Mutating an antibody Fv against a clostridial flagellar protein

The target was a flagellar protein from an unclassified Clostridium: MNFKKCLRCGCFFSSIDDICPNCAPKDNFEMSKLKNFLTNQVEDASVADISKGTGIDESNINRFMNNKDFIKAVKKEKNNIDINL

The starting Fv, numbered sequentially along each chain: VH: EVQLQESGPSLVKPSQTLSLTCSVTGDSVTSGYWSWIRKFPGNKLEYMGYINRDGDTYYHPSLKSRISITRDTSKNQYYLQLNSVTTEDTATYYCARSSRGYWGQGTSVTVSS VL: DIVLTQSPATLSVTPGDSVSLSCRASQSISTFLHWYQQKSHESPRLLIKYASILESGIPSRFSGSGSGTDFTLSINSVETEDFGMYFCQQSYRRPATFGGGTKLEIK

Computed backbone of the complex, before any changes:
């Protein structure tokens, strides 16, 4: 068994996952919200703008954008992702 | 400083094709979303569509059958083509990078016999 | 399409008055609402992005609030340069749509 520090709350838990069970529902909700924004994007937006418009912390947006499964799901619905840094 | 400038005819006959050019300076037309927006008499604004950094386009559903947005990266320009115009297409046409607050000055187009 | 309804259609005020302009969305758009000012013979000018974030260079007398379906643009102590048209625009779902506008005019 591997002990991990939750990337969202910092609590230690036993799993191969990076997000603890208490944080997982909020994390999933925020990923769904970000996916909806990215697949329906009207114009490019910075991480700061996305954070203000979605209510998702920039650190979590950056973490989601580095998650290969998340990006794959977004690209399946859209040919590219336009975030202007 | 990013600047956009529309150019094209001010008068087009019904059933013809309206063609407009947006000339961009200060940024590349491949750097983001570049859009066309028009303002009708009576102050109603319509978002017509965009071309994004990969050259993918999106068009307003009501225009999809007759609109085309293209670009020429070597000239740093992007274009609007609207086929089969009617008098209802009379409007001021803007090119825009509206997420950054950059708009052209607008060009008035009248569709009339 | 998401319909944005602006009210009132015309607002007549004296410089120095404080005013509020309304924009209502036909479905929730979270905070993906932006406010533009357009004066005669000028291009639209971005004032407020994402419901409440003041664009750089815009006077602090402008502010925005709201989320979901109800949004407000407020101007504290209207100045003569503020008269013109005001539009809201949503960027939540394609196609982007604009409100019908509010004309702010001198009484």
């Amino acid at each position: 068994m591997n002990f991990k520090k939750c990337l969202r709350c910092g609590c230690f838990f036993s799993s191969i996952d990076d997000i603890c069970p208490n944080c997982a529902p909020k994390d999933n909700f925020e990923m769904s919200k970000l996916k909806n924004f990215l697949t329906n994007q009207v114009e490019d937006a910075s991480v700061a703008d996305i954070s203000k418009g979605t209510g998702i912390d920039e650190s979590n947006i950056n973490r989601f954008m580095n998650n290969k499964d998340f990006i794959k799901a977004v690209k399946k619905e859209k040919n590219n992702i336009d975030i202007n840094l | 400083e990013v600047q956009l400038q529309e150019s094209g005819p001010s008068l087009v006959k019904p059933s013809q094709t309206l063609s407009l050019t947006c000339s961009v300076t200060g940024d590349s037309v491949t750097s983001g979303y570049w859009s066309w927006i028009r303002k009708f008499p009576g102050n109603k604004l319509e978002y017509m569509g965009y071309i994004n950094r990969d050259g993918d386009t999106y068009y307003h559903p009501s225009l999809k059958s007759r609109i085309s947005i293209t670009r020429d990266t070597s000239k740093n320009q992007y274009y609007l083509q609207l086929n089969s115009v009617t008098t209802e297409d009379t409007a001021t046409y803007y090119c825009a990078r509206s997420s950054r607050g950059y708009w052209g000055q607008g060009t008035s187009v009248t569709v009339s016999s | 399409d998401i319909v944005l309804t602006q009210s009132p259609a015309t607002l007549s005020v004296t410089p120095g008055d404080s005013v509020s302009l309304s924009c209502r969305a036909s479905q929730s758009i979270s905070t993906f609402l932006h406010w533009y000012q357009q004066k005669s013979h000028e291009s639209p000018r971005l004032l407020i992005k994402y419901a409440s974030i003041l664009e750089s260079g815009i006077p602090s007398r402008f502010s925005g609030s709201g989320s979901g379906t109800d949004f407000t643009l407020s101007i504290n102590s209207v100045e003569t340069e503020d008269f013109g048209m005001y539009f809201c625009q949503q960027s939540y779902r394609r196609p982007a749509t604009f409100g019908g506008g509010t004309k702010l005019e001198i009484k």

All structures and binding effects here were predicted, not measured, and may be mistaken.

The first variant combined heavy-chain Y33L and D54K. Y33, in CDR-H1, lay against target V42, E43 and D44 and hydrogen-bonded to K78 and D82, while D54 bonded to target N80. Predicted binding was essentially unchanged. Leucine kept only target E43 and D44, and lysine reached the backbone of target N79. A new bond from light-chain Q89 to target E43 may have offset the losses.

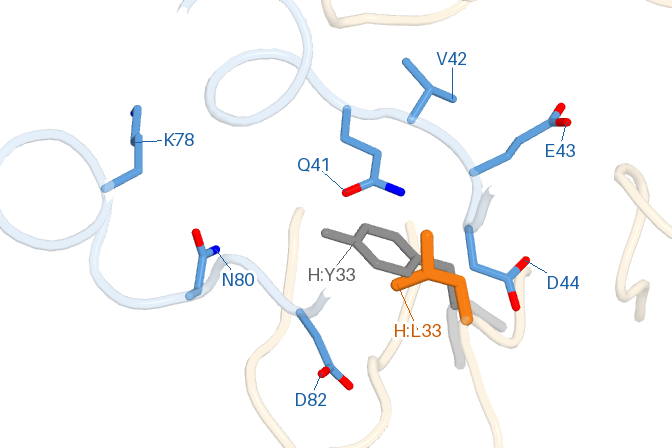
Heavy-chain Y33L near target V42, E43, D44 and D82, with the old side chain gray, the new one orange and target residues blue. These views use one predicted model apiece and draw its polar contacts as dashes; the discussion ignores those that don't recur across predictions.

Heavy-chain D54E and R100S came with light-chain S30N. D54 bonded to target N80, R100 grazed N84, and S30 bonded to the G53 backbone. The predicted effect was neutral. Neither new heavy-chain residue held a contact and asparagine only brushed target K33 and G53, so the original contacts seemed replaceable.

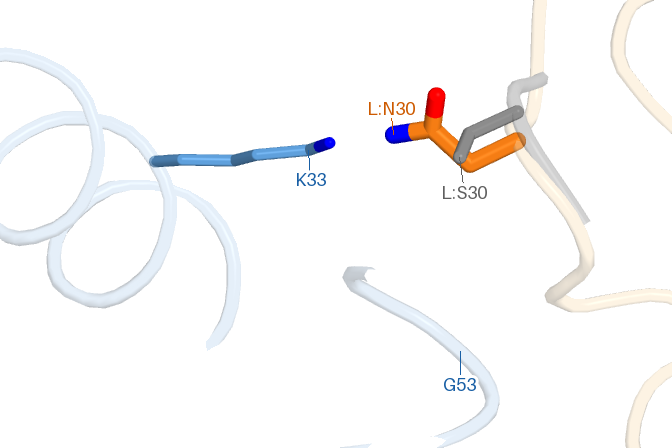
Light-chain S30N beside target K33 and G53.

Heavy-chain S99Y and R100A altered CDR-H3, where S99 hydrogen-bonded to target E43 and D44 and R100 skimmed N84. The pair was computed to be unfavorable. The complex could not be modelled reliably, leaving no contacts to interpret, though tyrosine may be too bulky for the serine's place.

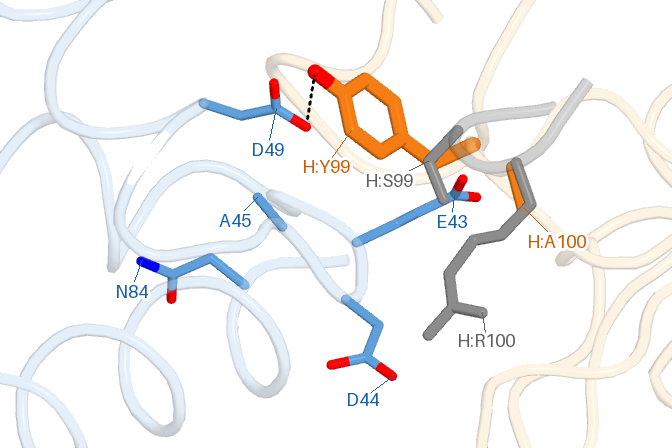
Heavy-chain S99Y and R100A with target E43, D44 and N84.

Heavy-chain G32D accompanied light-chain F32L and S91N. The glycine lay near target D44, the phenylalanine covered F37, G53 and T54, and the serine grazed V42. The modelled interaction stayed about as strong. The Fv shifted, with leucine meeting target F37 and Q41 and asparagine bonding to the V42 and E43 backbone, while heavy-chain R97 lost its salt bridge to target D44. Gains and losses apparently balanced.

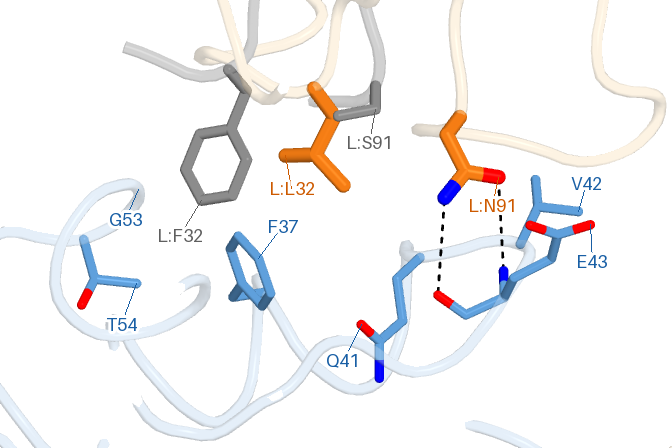
Light-chain F32L and S91N among target F37, Q41, V42 and E43.

Heavy-chain Y33W was paired with light-chain Y50L, exchanging the tyrosine over target V42 to D44 and the CDR-L2 tyrosine against target D49. This was predicted to strengthen binding, and the variant became the current lead. Tryptophan spanned target Q41 to D44, giving up the bonds to K78 and D82, and leucine touched both D49 and K52. Broader packing could explain the gain, but neither mutation was isolated here.

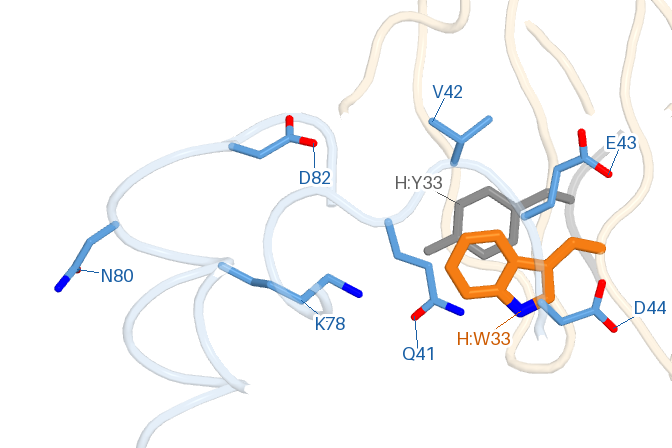
Heavy-chain Y33W with target Q41 to D44, K78 and D82.

Heavy-chain R53G removed a CDR-H2 arginine that now formed a salt bridge with target D44. The modelled interaction got weaker. Glycine made no lasting contact, so a positive charge facing this acidic patch probably mattered, although added loop flexibility could also have contributed.

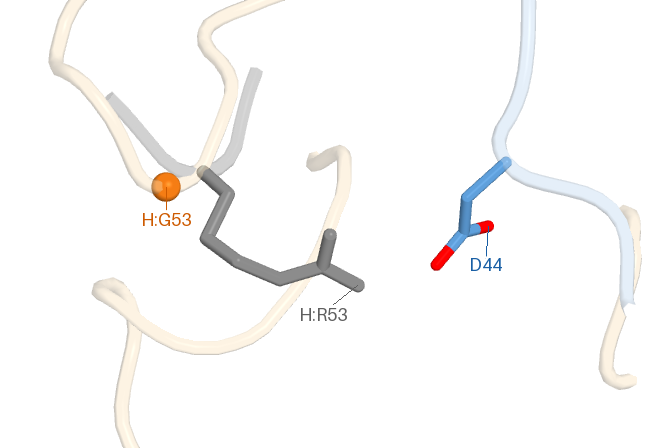
Heavy-chain R53G opposite target D44.

Next came light-chain T31H, I53W and R93K. T31 skimmed target K52 and G53, I53 rested on K52, and R93 lay against N40. The predicted effect was positive, and all three entered the current lead. Histidine hydrogen-bonded to the target backbone at K52 and G53, tryptophan covered A48 as well as K52, and lysine kept N40. The rings plausibly gave fuller coverage of this target helix.

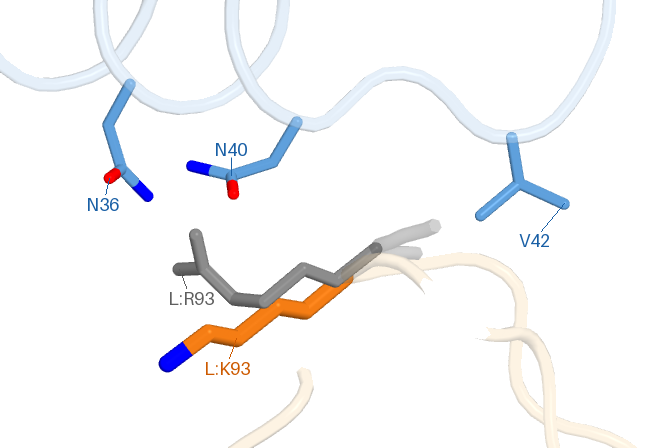
Light-chain R93K near target N36, N40 and V42.

Heavy-chain D56L was tried with light-chain R94H. D56 bonded to target N80, while R94, in CDR-L3, ran along N40 to V42 and bonded to the T39 and N40 backbone. Together they were predicted to weaken binding. Leucine touched target N80 without a hydrogen bond, and histidine reached only Q41 and V42. Either loss could have been responsible.

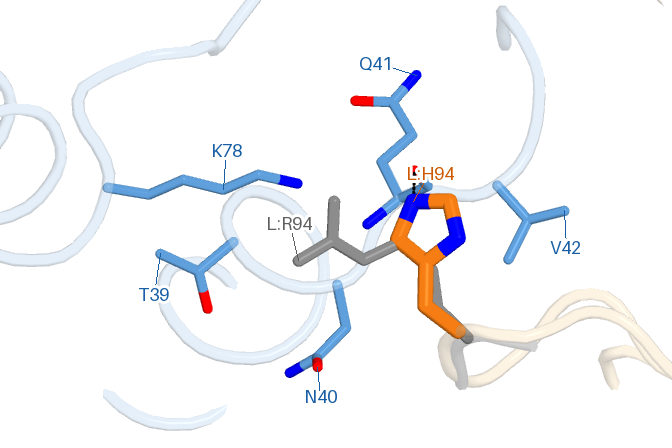
Light-chain R94H along target T39 to V42.

Heavy-chain N52F and S98A joined light-chain S30Y, at positions only lightly touching target N80, E43, and K33 and G53, respectively. The combination was computed to be strongly unfavorable. Tyrosine settled against target K33 and the other two remained marginal, but light-chain R94 lost its packing against target Q41 and V42. That indirect loss may explain part of the drop.

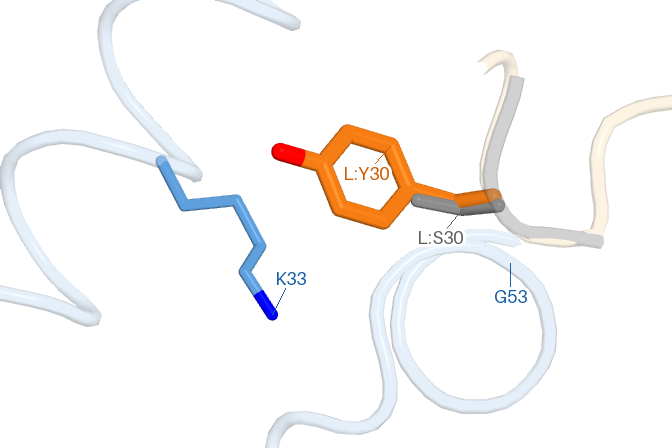
Light-chain S30Y beside target K33 and G53.

Heavy-chain G32K and light-chain R94W replaced the glycine near target D44 and the arginine along T39 to V42. The modelled interaction became much weaker. Lysine gained nothing, tryptophan held only target V42, and heavy-chain R97 lost its bridge to target D44. A rigid ring may follow this stretch less well than a long, flexible arginine.

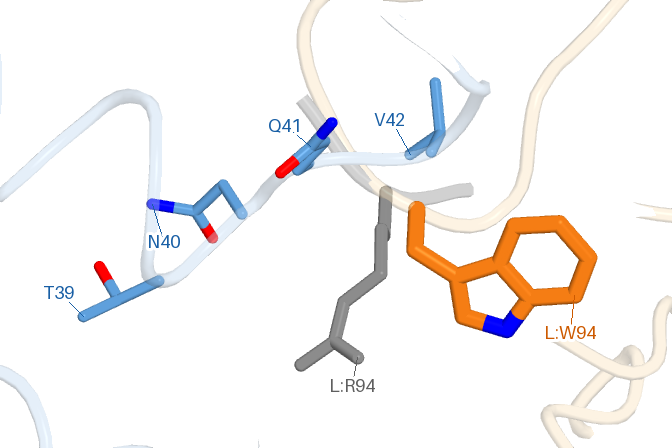
Light-chain R94W along target T39 to V42.

Light-chain W53A, alone, trimmed the ring lying over target A48 and K52. The predicted effect was negative. Alanine retained target K52 but not A48, suggesting that the larger surface had contributed to the earlier triple mutant's gain.

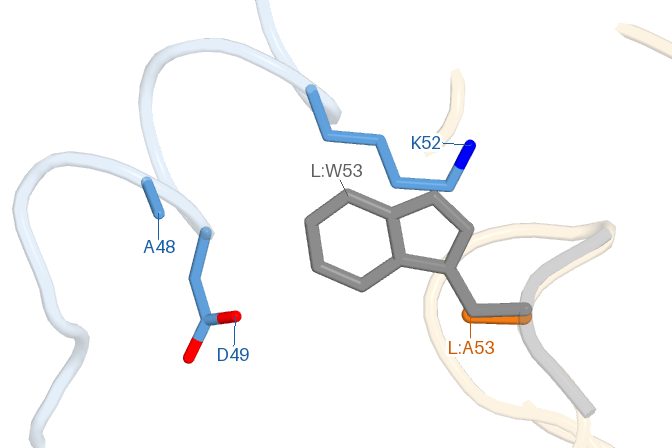
Light-chain W53A with target A48, D49 and K52.

Light-chain L50H and Y92T changed the leucine against target D49 and K52 and the tyrosine bonded to N36. They were predicted to weaken binding greatly. Histidine kept both target neighbors and added a hydrogen bond to D49, whereas threonine lost N36 and merely grazed N40. The shortened side chain was the more visible suspect, though a polar ring at light-chain 50 might also have been costly.

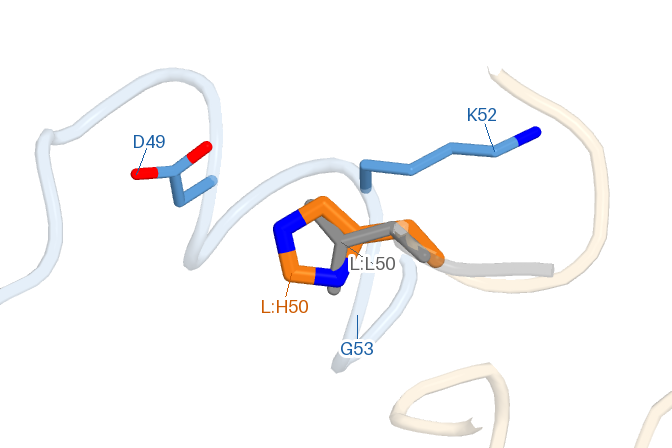
Light-chain L50H with target D49, K52 and G53.

Heavy-chain W33Y restored the original residue where tryptophan now contacted target Q41 to D44 and D82. The computed effect was negligible. Tyrosine lost target D82 but still covered Q41 to D44. Either ring seemed adequate, hinting that light-chain Y50L had driven their joint gain, although the background had since changed.

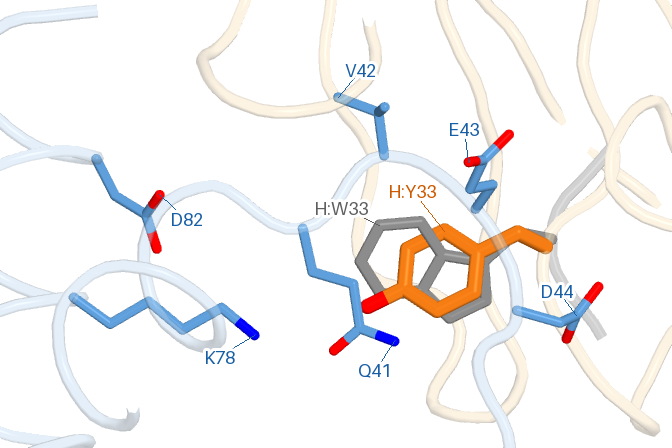
Heavy-chain W33Y with target Q41 to D44 and D82.

Heavy-chain W33S, with light-chain W53A and R94G, shrank the large side chains covering target Q41 to D44, A48 and K52, and N40 to V42, respectively. The predicted effect was strongly negative. Serine touched target D44 and bonded to D82, alanine lost contact, and glycine kept just a backbone bond to N40. New hydrogen bonds elsewhere apparently could not replace so much packing.

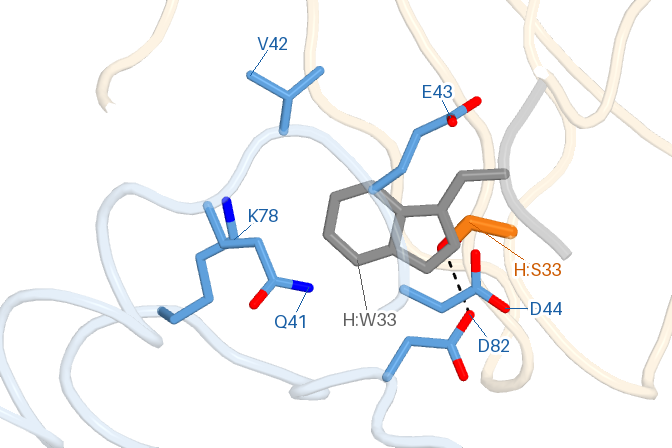
Heavy-chain W33S with target Q41 to D44 and D82.

Light-chain S30L changed a CDR-L1 serine that only brushed target K33 and G53. It was computed to be favorable and joined the current lead. Leucine nestled against target K33 and T54, and neighboring light-chain H31 gained a bond to the target G53 backbone. A medium-sized nonpolar group probably suits the lysine's hydrocarbon stem and the threonine's methyl.

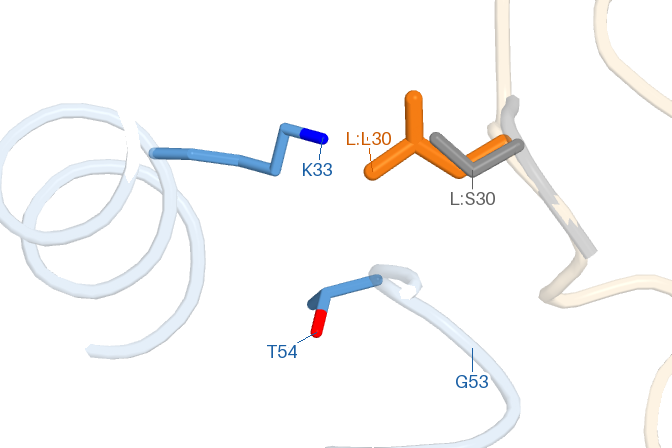
Light-chain S30L with target K33, G53 and T54.

Heavy-chain S98M replaced a serine then hydrogen-bonded to target E43. Predicted binding hardly moved. Methionine only grazed that glutamate, but heavy-chain S99 traded its bonds to target E43 for one to D44, perhaps compensating.

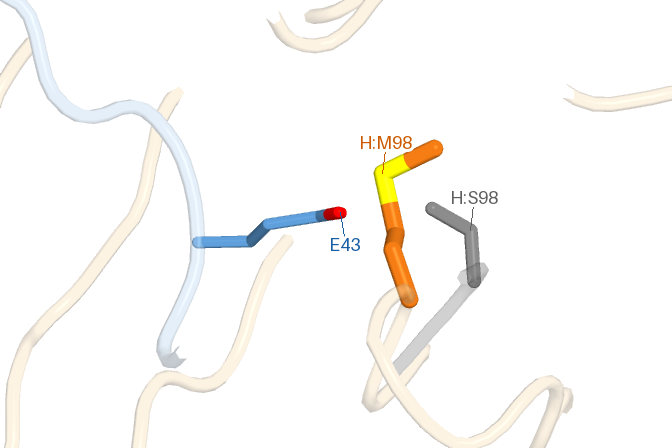
Heavy-chain S98M beside target E43.

Heavy-chain R97G removed a CDR-H3 salt bridge to target D44. The modelled interaction was about the same. Glycine made no steady contact, but heavy-chain R53 and R100 also bridged to target D44 in the current lead, so R97 may have been redundant.

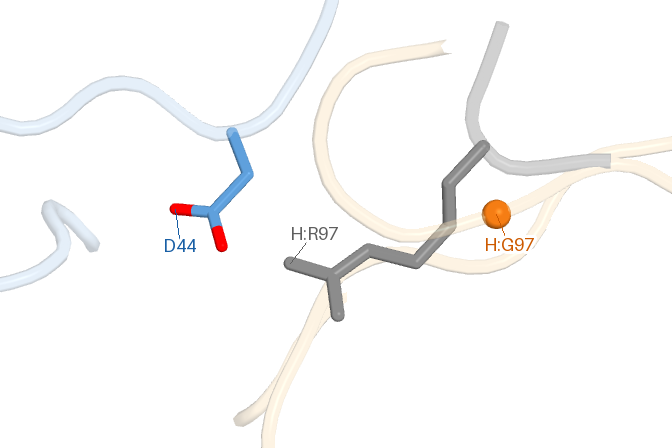
Heavy-chain R97G opposite target D44.

The best design overall carried heavy-chain Y33W and light-chain S30L, T31H, Y50L, I53W and R93K. It was predicted to bind far more strongly than the start, with a confidently modelled interface.

Its sequence: VH: EVQLQESGPSLVKPSQTLSLTCSVTGDSVTSGWWSWIRKFPGNKLEYMGYINRDGDTYYHPSLKSRISITRDTSKNQYYLQLNSVTTEDTATYYCARSSRGYWGQGTSVTVSS VL: DIVLTQSPATLSVTPGDSVSLSCRASQSILHFLHWYQQKSHESPRLLIKLASWLESGIPSRFSGSGSGTDFTLSINSVETEDFGMYFCQQSYKRPATFGGGTKLEIK

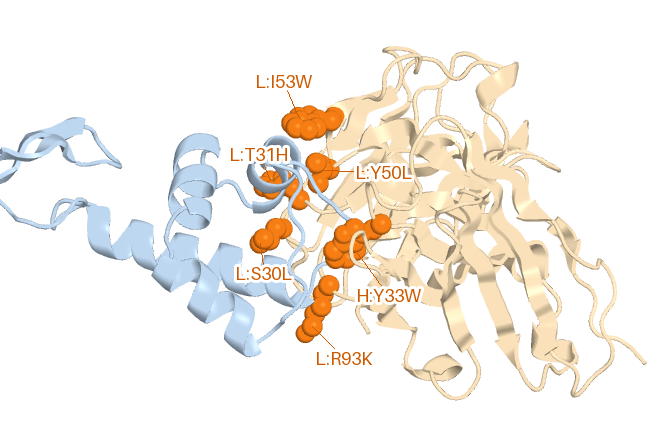
The final complex, with the target pale blue, the Fv pale orange and the mutated side chains as orange spheres.

The predictions favor a binder that grips the target's Q41 to D44 loop and covers the flanking helices. On the loop, that means tryptophan or tyrosine at heavy-chain 33, and arginine at heavy-chain 53 facing target D44 and D82. Less certainly, since they were only changed alongside other residues, it means arginine at light-chain 94 along target N40 to V42 and a small polar residue at heavy-chain 99.

On the helices, the predictions favor leucine at light-chain 30 against target K33 and T54, and tryptophan at light-chain 53 over target A48 and K52. Light-chain H31, L50 and Y92, facing target G53, D49 and N36 respectively, have less direct support. Heavy-chain 97 and 98 each tolerated a substitution despite their polar contacts. The things to avoid are stripping heavy-chain R53 or light-chain W53, replacing light-chain R94, crowding heavy-chain 99, and counting on extra hydrogen bonds to make up for lost packing.